A nanobody against an LprI-like domain, candidate by candidate

The target is a lysozyme inhibitor LprI-like N-terminal domain-containing protein from a Candidatus Rokubacteria bacterium, and the binder is a 113-residue nanobody. Nothing here has been made or assayed; all structures and binding effects are computed.

Target sequence: MTFMWMVGFAMFPAVVSAADVCKDSKTTPDMNQCLSDQITLAEKELAKYLEESRRRVANDSRTLAEFEKAQKARVAFRDAHCGTIYQYWAQGSVRGAIAGSCFLRLTRRRTHDLLDADLTYVDTTPPILPEPKLSENDK

Starting design: QVQLQESGGGLVQPGGSLRLSCAASGTDGRLLIAGWYRQAPGKERELVASIKFETIINYAESVEGRFTISRDNVKNTLYLQMNSLKPEDTAMYYCRDELLESWGQGTQVTVSS

A model of the two together, with the target as the first chain:
Amino acid sequence: MTFMWMVGFAMFPAVVSAADVCKDSKTTPDMNQCLSDQITLAEKELAKYLEESRRRVANDSRTLAEFEKAQKARVAFRDAHCGTIYQYWAQGSVRGAIAGSCFLRLTRRRTHDLLDADLTYVDTTPPILPEPKLSENDK
Amino acid sequence: QVQLQESGGGLVQPGGSLRLSCAASGTDGRLLIAGWYRQAPGKERELVASIKFETIINYAESVEGRFTISRDNVKNTLYLQMNSLKPEDTAMYYCRDELLESWGQGTQVTVSS
Repeated sequence: MTFMWMVGFAMFPAVVSAADVCKDSKTTPDMNQCLSDQITLAEKELAKYLEESRRRVANDSRTLAEFEKAQKARVAFRDAHCGTIYQYWAQGSVRGAIAGSCFLRLTRRRTHDLLDADLTYVDTTPPILPEPKLSENDK
Repeated sequence: QVQLQESGGGLVQPGGSLRLSCAASGTDGRLLIAGWYRQAPGKERELVASIKFETIINYAESVEGRFTISRDNVKNTLYLQMNSLKPEDTAMYYCRDELLESWGQGTQVTVSS
């Protein structure tokens, strides 16, 4: 009897940031397009986690209402924070990309926060599970 | 590269309304940071309205209360609803994706009796 587990070749990918994925772009238009693509991917990923989070509390209308209130507040914060960055870079063609990078970072961070909350509520417990460690780059 | 195509311009009488559209095509452009600009003959191009992300909207003082910018994320389309149009609104109107640094070709709006 021979069954191999494939060893997931745990080639760790280095932890790949958005900047790293786009670092090989050869022109400014290519870099901006790469950033735009990463934002789209991050929003699609977040939408999956939001849908799952909503499903898990769908029968608890009070918890669902608080969840939607928190999501609305996080969208408002992300937009205001990244909008400040856009305004701070008042000149030049880079203001869009810098604010877009802010948006990407906060979108990915929101997905991580949902993962933390899902782990907490998967055990159906109040007490809250231990918080996963954040990397230094995520602070 | 994203392609931007404006439509909805035309000739209208003072007090009338028009709705401009800017369709983004090509890759995955979302118009996440975008704006409508206009350029009247002999004048510099000026920002009319901008939308950033989902909730941040700004208008030029000259159009506030009369124009409304919006975006449909499913269609990747930017809109400018223009009400109570005045002769001084006559211009070529352009949309821009600020992240991708891409311009549309423009659509003419002419307001005259």

Numbering runs sequentially along each chain and follows no antibody scheme. The starting design sets all three CDR loops against a helical face of the target. In CDR1, R30 forms a salt bridge with target E43, L32 lies against target I39 and F103, and I33 meets target Y86. In CDR2, F53 rests on target D79, C82 and F103, while E54 and T55 hydrogen-bond to that same D79. In CDR3, L99 and L100 cover target N32, Q33, L35 and S36. Each candidate is built from the running best and compared with it.

With E98D in CDR3, affinity for the target will probably increase. The binder's glutamate only grazes target Y86 and G96, whereas the aspartate hydrogen-bonds to Y86. The shorter side chain seems to place the same charge where the tyrosine can use it. Elsewhere, binder E54 loses its salt bridge with target R78 and binder D28 eases off target T40. E98D enters the running best.

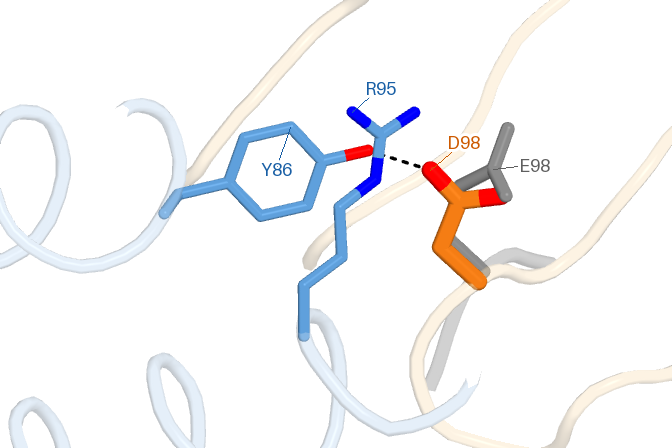
E98D beside target Y86 and R95, with the old side chain gray, the new one orange and target residues blue. Only one of the repeated predictions is pictured each time, with dashes for its possible hydrogen bonds; the text goes by what most predictions agree on, which may be fewer bonds.

When L32Y and I56L are introduced into the running best, predicted binding is weakened. The CDR1 tyrosine keeps the leucine's contacts with target I39 and F103 and adds hydrogen bonds to target T40 and E43. In CDR2, L56 lies against target D79 just as isoleucine does. These contacts do not explain the loss, and neither substitution is kept.

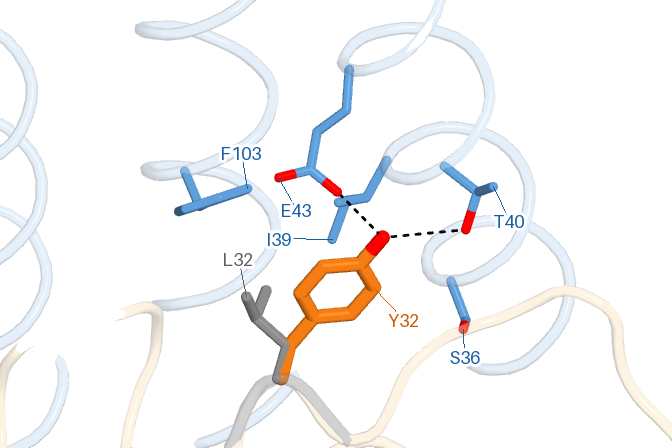
L32Y with target S36, I39, T40, E43 and F103.

The L99F variant is likely to bind the target more avidly than the running best. Both side chains touch target S36, and the backbone hydrogen bond to target N32 remains. The ring trades target L35 and A97 for N32, G96 and G100, where glycines plausibly leave room for a flat group. Binder E54 also regains its salt bridge with target R78. L99F is carried forward.

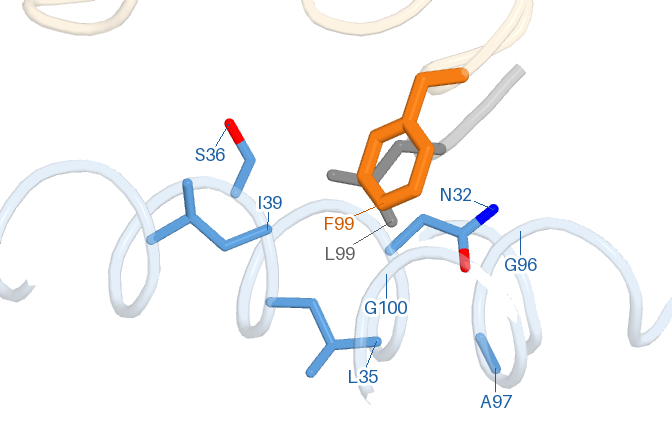
L99F among target N32, L35, S36, G96, A97 and G100.

Together, E54D and D98T are predicted to weaken binding greatly, and no reliable pose emerges. In the running best, binder E54 touches target V75, pairs with target R78 and bonds through its backbone to target D79, while binder D98 now only brushes target Y86. Shortening one acid or removing the other could be responsible. Both substitutions are dropped.

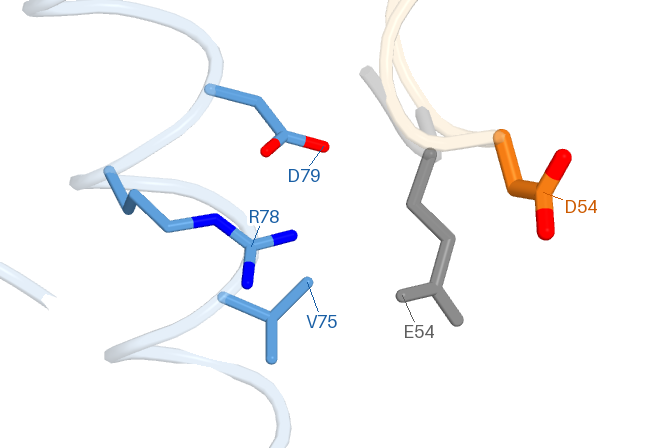
E54D near target V75, R78 and D79, with the variant laid onto the earlier design's pose.

Given F53Q, the binder is expected to bind the target far less readily. The CDR2 phenylalanine spreads over target D79, C82, G83 and F103, but with glutamine the model finds no dependable placement. A flexible, polar amide is probably a poor replacement for a ring on this largely nonpolar patch. F53 stays.

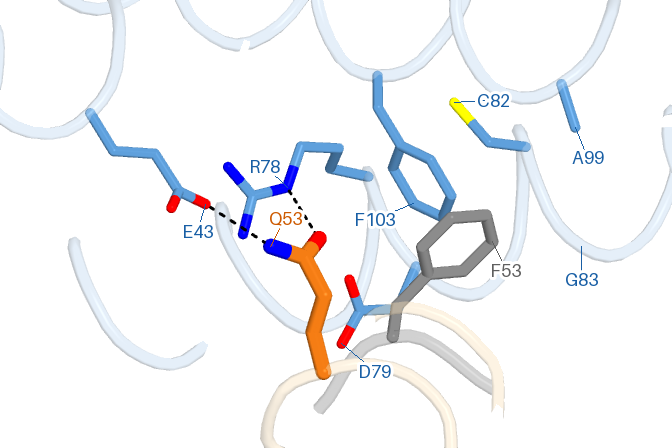
F53Q with target E43, R78, D79, C82, G83, A99 and F103.

When R30G is introduced into the running best, predicted binding declines steeply. The binder's arginine forms a salt bridge with target E43, though it also sits near the like charge of target R78. Glycine offers only a backbone hydrogen bond to target S36. Losing the ion pair, and perhaps loosening CDR1, appears to outweigh any relief from repulsion, so R30 is retained.

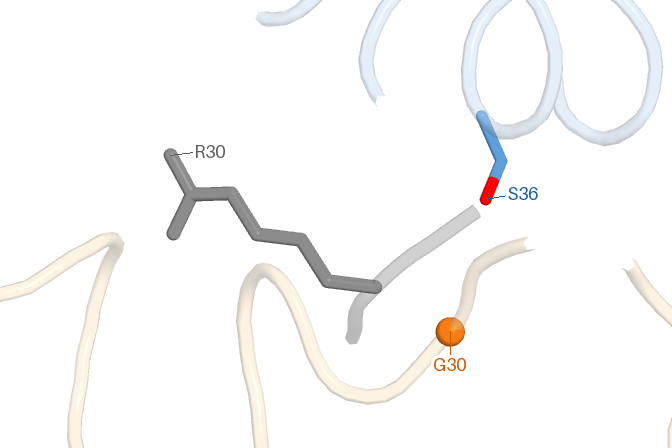
R30G near target S36, with the old binder laid onto the new pose.

In the event of L100I, affinity will probably decrease a great deal. The CDR3 leucine lies against target N32 and Q33, while isoleucine keeps only N32. Farther away, binder L32 loses target I39 and binder F53 loses target G83. Moving the branch closer to the backbone may disturb how the whole nanobody seats, even though size and hydrophobicity hardly change. L100 remains.

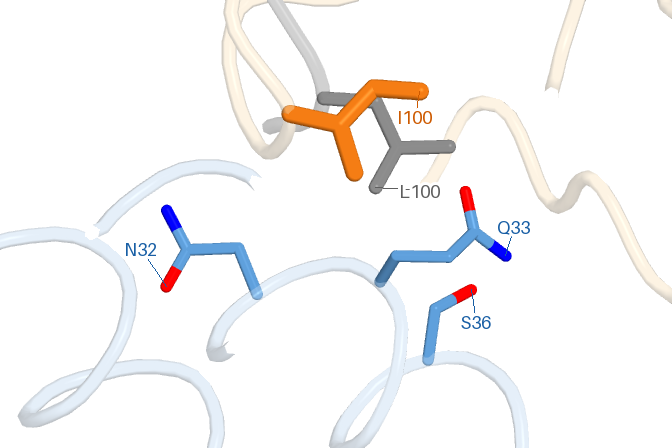
L100I with target N32, Q33 and S36.

The F99Y variant is likely to bind much less avidly than the running best. It adopts a different pose, with binder Y99 against target A80, away from the phenylalanine's site among target N32, S36, G96 and G100. That site may have neither room nor a bonding partner for the added hydroxyl. The candidate is set aside.

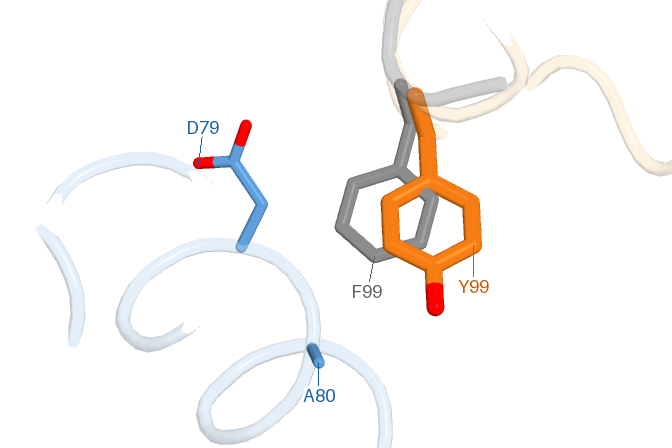
F99Y near target D79 and A80, with the old binder laid onto the new pose.

T55R sharply weakens predicted binding and leaves no trustworthy pose. Binder T55 nestles against target D79 and hydrogen-bonds to it through both backbone and side chain. Arginine might seem a natural partner for an aspartate, but its long side chain probably cannot reproduce this close-range arrangement. T55 is kept.

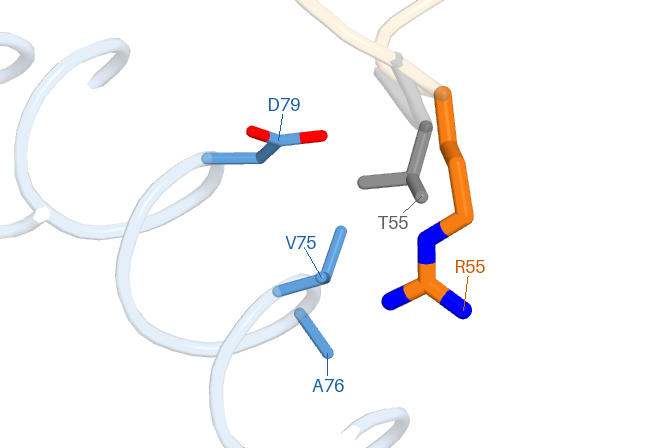
T55R with target V75, A76 and D79.

Carrying I56L and R96K, the binder is expected to bind the target about as before. Binder L56 still touches target D79, and binder K96, like the arginine, sits near the positive charge of target R95. Each swap preserves the local chemistry, and neither is adopted. The result hints that L32Y was the costlier part of the earlier pair with I56L, although it is never tried alone.

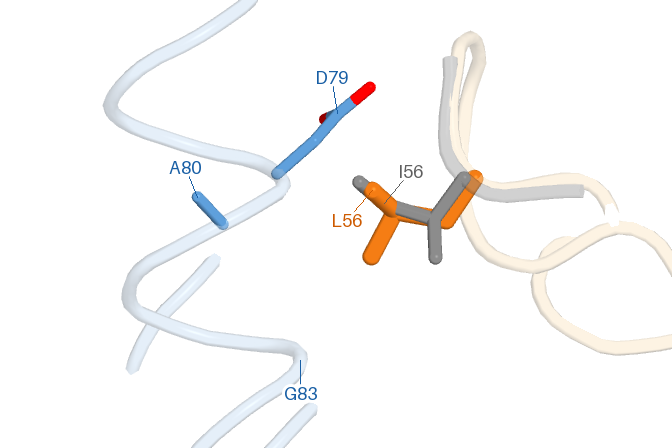
I56L with target D79, A80 and G83.

When G29L is introduced into the running best, computed binding falls markedly. The binder's glycine just skims target T40, and leucine makes only glancing contact with target Q33, S36 and D37. Binder F53 also loses target G83. CDR1 may depend on glycine's backbone freedom here, while the added bulk finds no nonpolar surface to settle on. G29 stays.

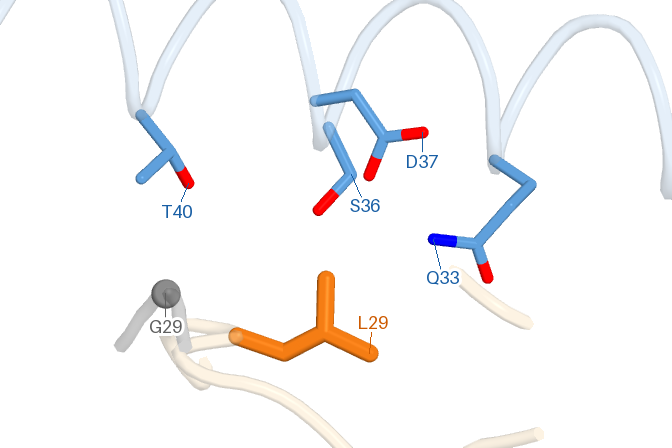
G29L with target Q33, S36, D37 and T40.

With D28N and F99L, affinity will probably increase. Binder L99 returns to target L35 and S36, keeping its backbone bond to target N32. In CDR1, the aspartate grazes target T40 and K44, whereas the asparagine grazes Q33, D37 and T40, and binder T27 recovers its hydrogen bond to target Q33. Both substitutions are carried forward.

This candidate differs from the earlier E98D design only by D28N, and it surpasses a design that had already surpassed that one. The asparagine therefore appears helpful alongside L99, perhaps because it removes a negative charge near target D37.

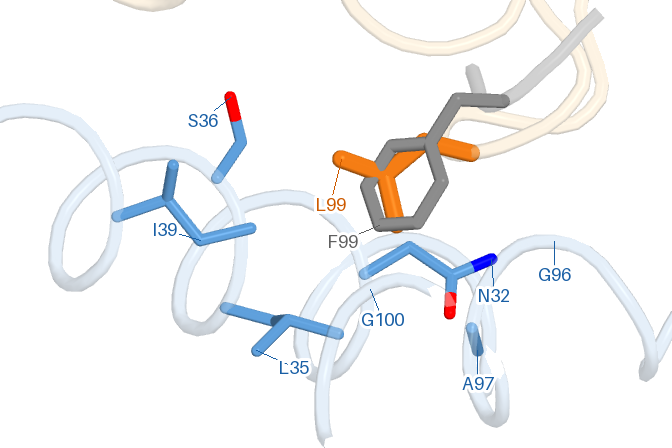
F99L among target N32, L35, S36, G96, A97 and G100.

When G26N is introduced into the running best, predicted binding is left essentially unchanged. The binder's glycine barely reaches target Q33, and the asparagine makes no lasting contact with the target. This position seems to lie at the rim of the interface, with little to gain or lose. The running best keeps G26.

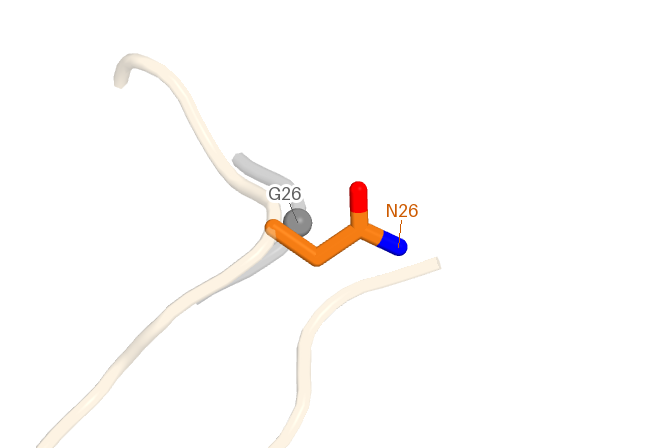
G26N, with no target residue close enough to be drawn.

The I33L variant is likely to bind about as well as the running best. Either CDR1 side chain rests on target Y86 and G96, so this spot seems indifferent to the branching. Target R95 gains a hydrogen bond from binder Y37 and a salt bridge with binder D98, but also has the like-charged binder R96 nearby, and binder E101 no longer leans on target S93. These shifts may cancel, and I33 is retained.

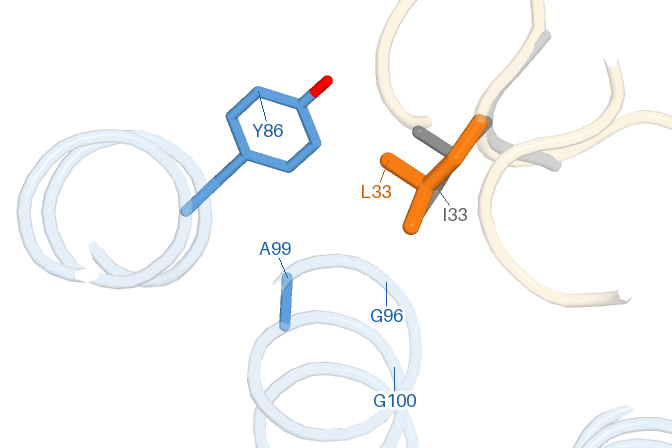
I33L with target Y86, G96, A99 and G100.

F53P is predicted to weaken binding severely, with no credible pose. In the running best, binder F53 covers target D79, C82, A99 and F103. Proline is nonpolar but has little reach, and it constrains the backbone just before the CDR2 residues that bond to target D79. Either effect could explain the result, and the substitution is discarded.

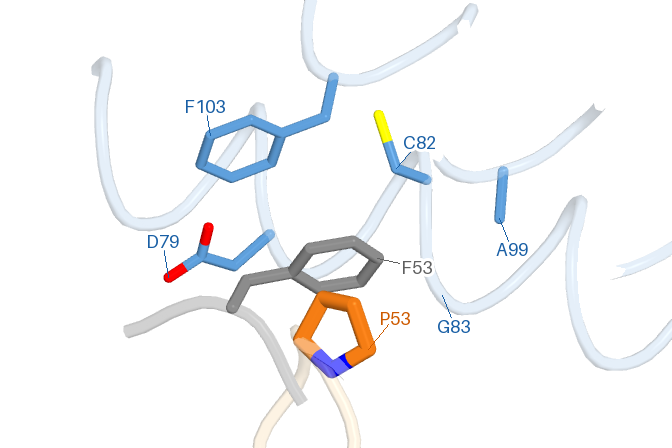
F53P with target D79, C82, G83, A99 and F103.

Given G29S and L99F, the binder is expected to bind the target less readily. Binder S29 brushes target S36 but no longer T40, and binder F99 again lies against target N32, S36, G96 and G100. Hydrogen bonds from binder D98 to target Y86 and from binder E101 to target N32 disappear. Since L99F was favorable earlier, suspicion falls on replacing the glycine, but the ring could also behave differently now that N28 is present. Neither is kept.

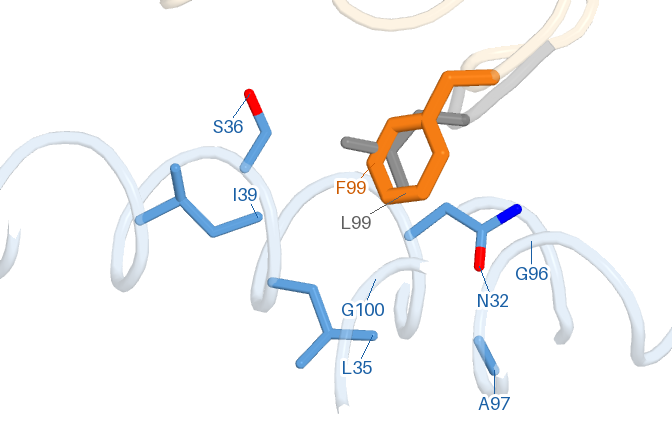
L99F among target N32, L35, S36, G96, A97 and G100.

When F53L and L100I are introduced into the running best, predicted binding drops heavily. Binder L53 holds on to target D79, C82 and F103 but loses A99. Binder I100 only skims target N32, Q33 and S36, where leucine sits firmly on the first two. L100I was already very unfavorable alone, so this pair says little about leucine at position 53. Both are left out.

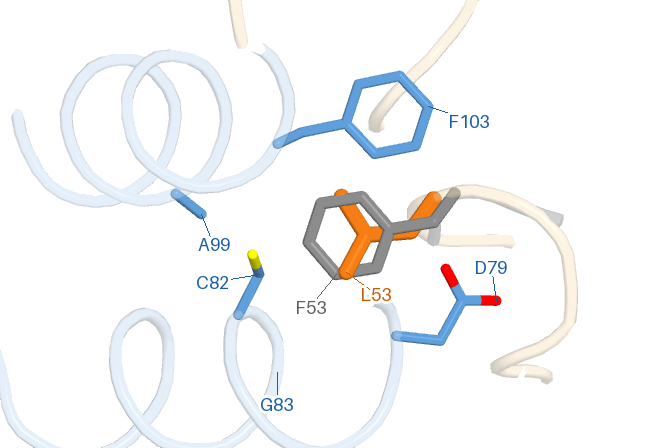
F53L with target D79, C82, G83, A99 and F103.

In the event of F53G and L99T, affinity will probably decrease sharply. Binder G53 has only faint contact with target R78, D79 and F103. Binder T99 gives up the leucine's hold on target L35 and S36, along with the backbone bond to target N32. Nonpolar surface is removed from two loops at once, which likely accounts for the loss, though their shares cannot be separated. The running best is unchanged.

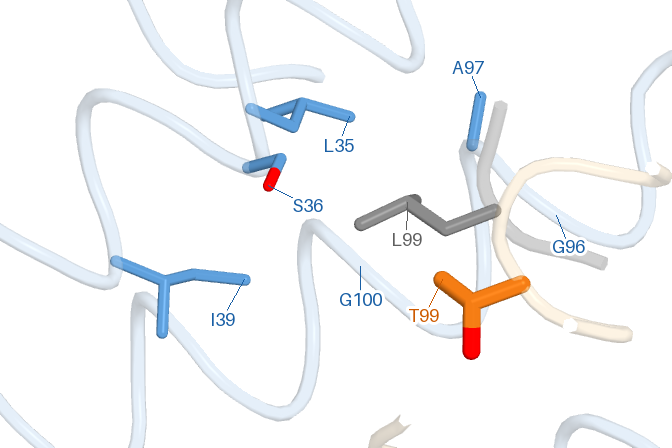
L99T among target L35, S36, I39, G96, A97 and G100.

The best design overall carries D28N and E98D, with position 99 back at its original leucine. It is predicted to bind far better than the starting design, and its interface is modelled with confidence.

Final design: QVQLQESGGGLVQPGGSLRLSCAASGTNGRLLIAGWYRQAPGKERELVASIKFETIINYAESVEGRFTISRDNVKNTLYLQMNSLKPEDTAMYYCRDDLLESWGQGTQVTVSS

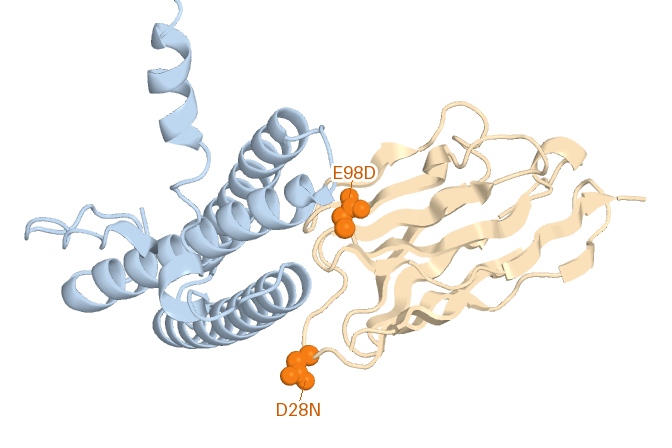
The whole final complex, with the target pale blue, the binder pale orange and the side chains that differ from the start as orange spheres.

For this target, the predictions favor a CDR2 that places phenylalanine at 53 on the patch around target C82 and F103, followed by a compact threonine at 55 hydrogen-bonded to target D79. In CDR3, they favor aspartate over glutamate at 98, near target Y86, leucine or phenylalanine at 99 beside target S36, and leucine at 100 against target N32 and Q33. In CDR1, they favor neutral asparagine at 28, glycine at 29 and arginine at 30 to pair with target E43. The binder's aliphatic residues at 32 and 33 cover target I39, F103 and Y86, and positions 26, 33, 56 and 96 appear to tolerate the modest changes tried.

The predictions argue against glutamine or proline at binder position 53, arginine at 55, tyrosine at 99, isoleucine at 100, leucine at 29 and glycine at 30. Close fit seems to matter as much as chemical class on this helical face, since one added hydroxyl or one shifted branch can bring a large predicted loss.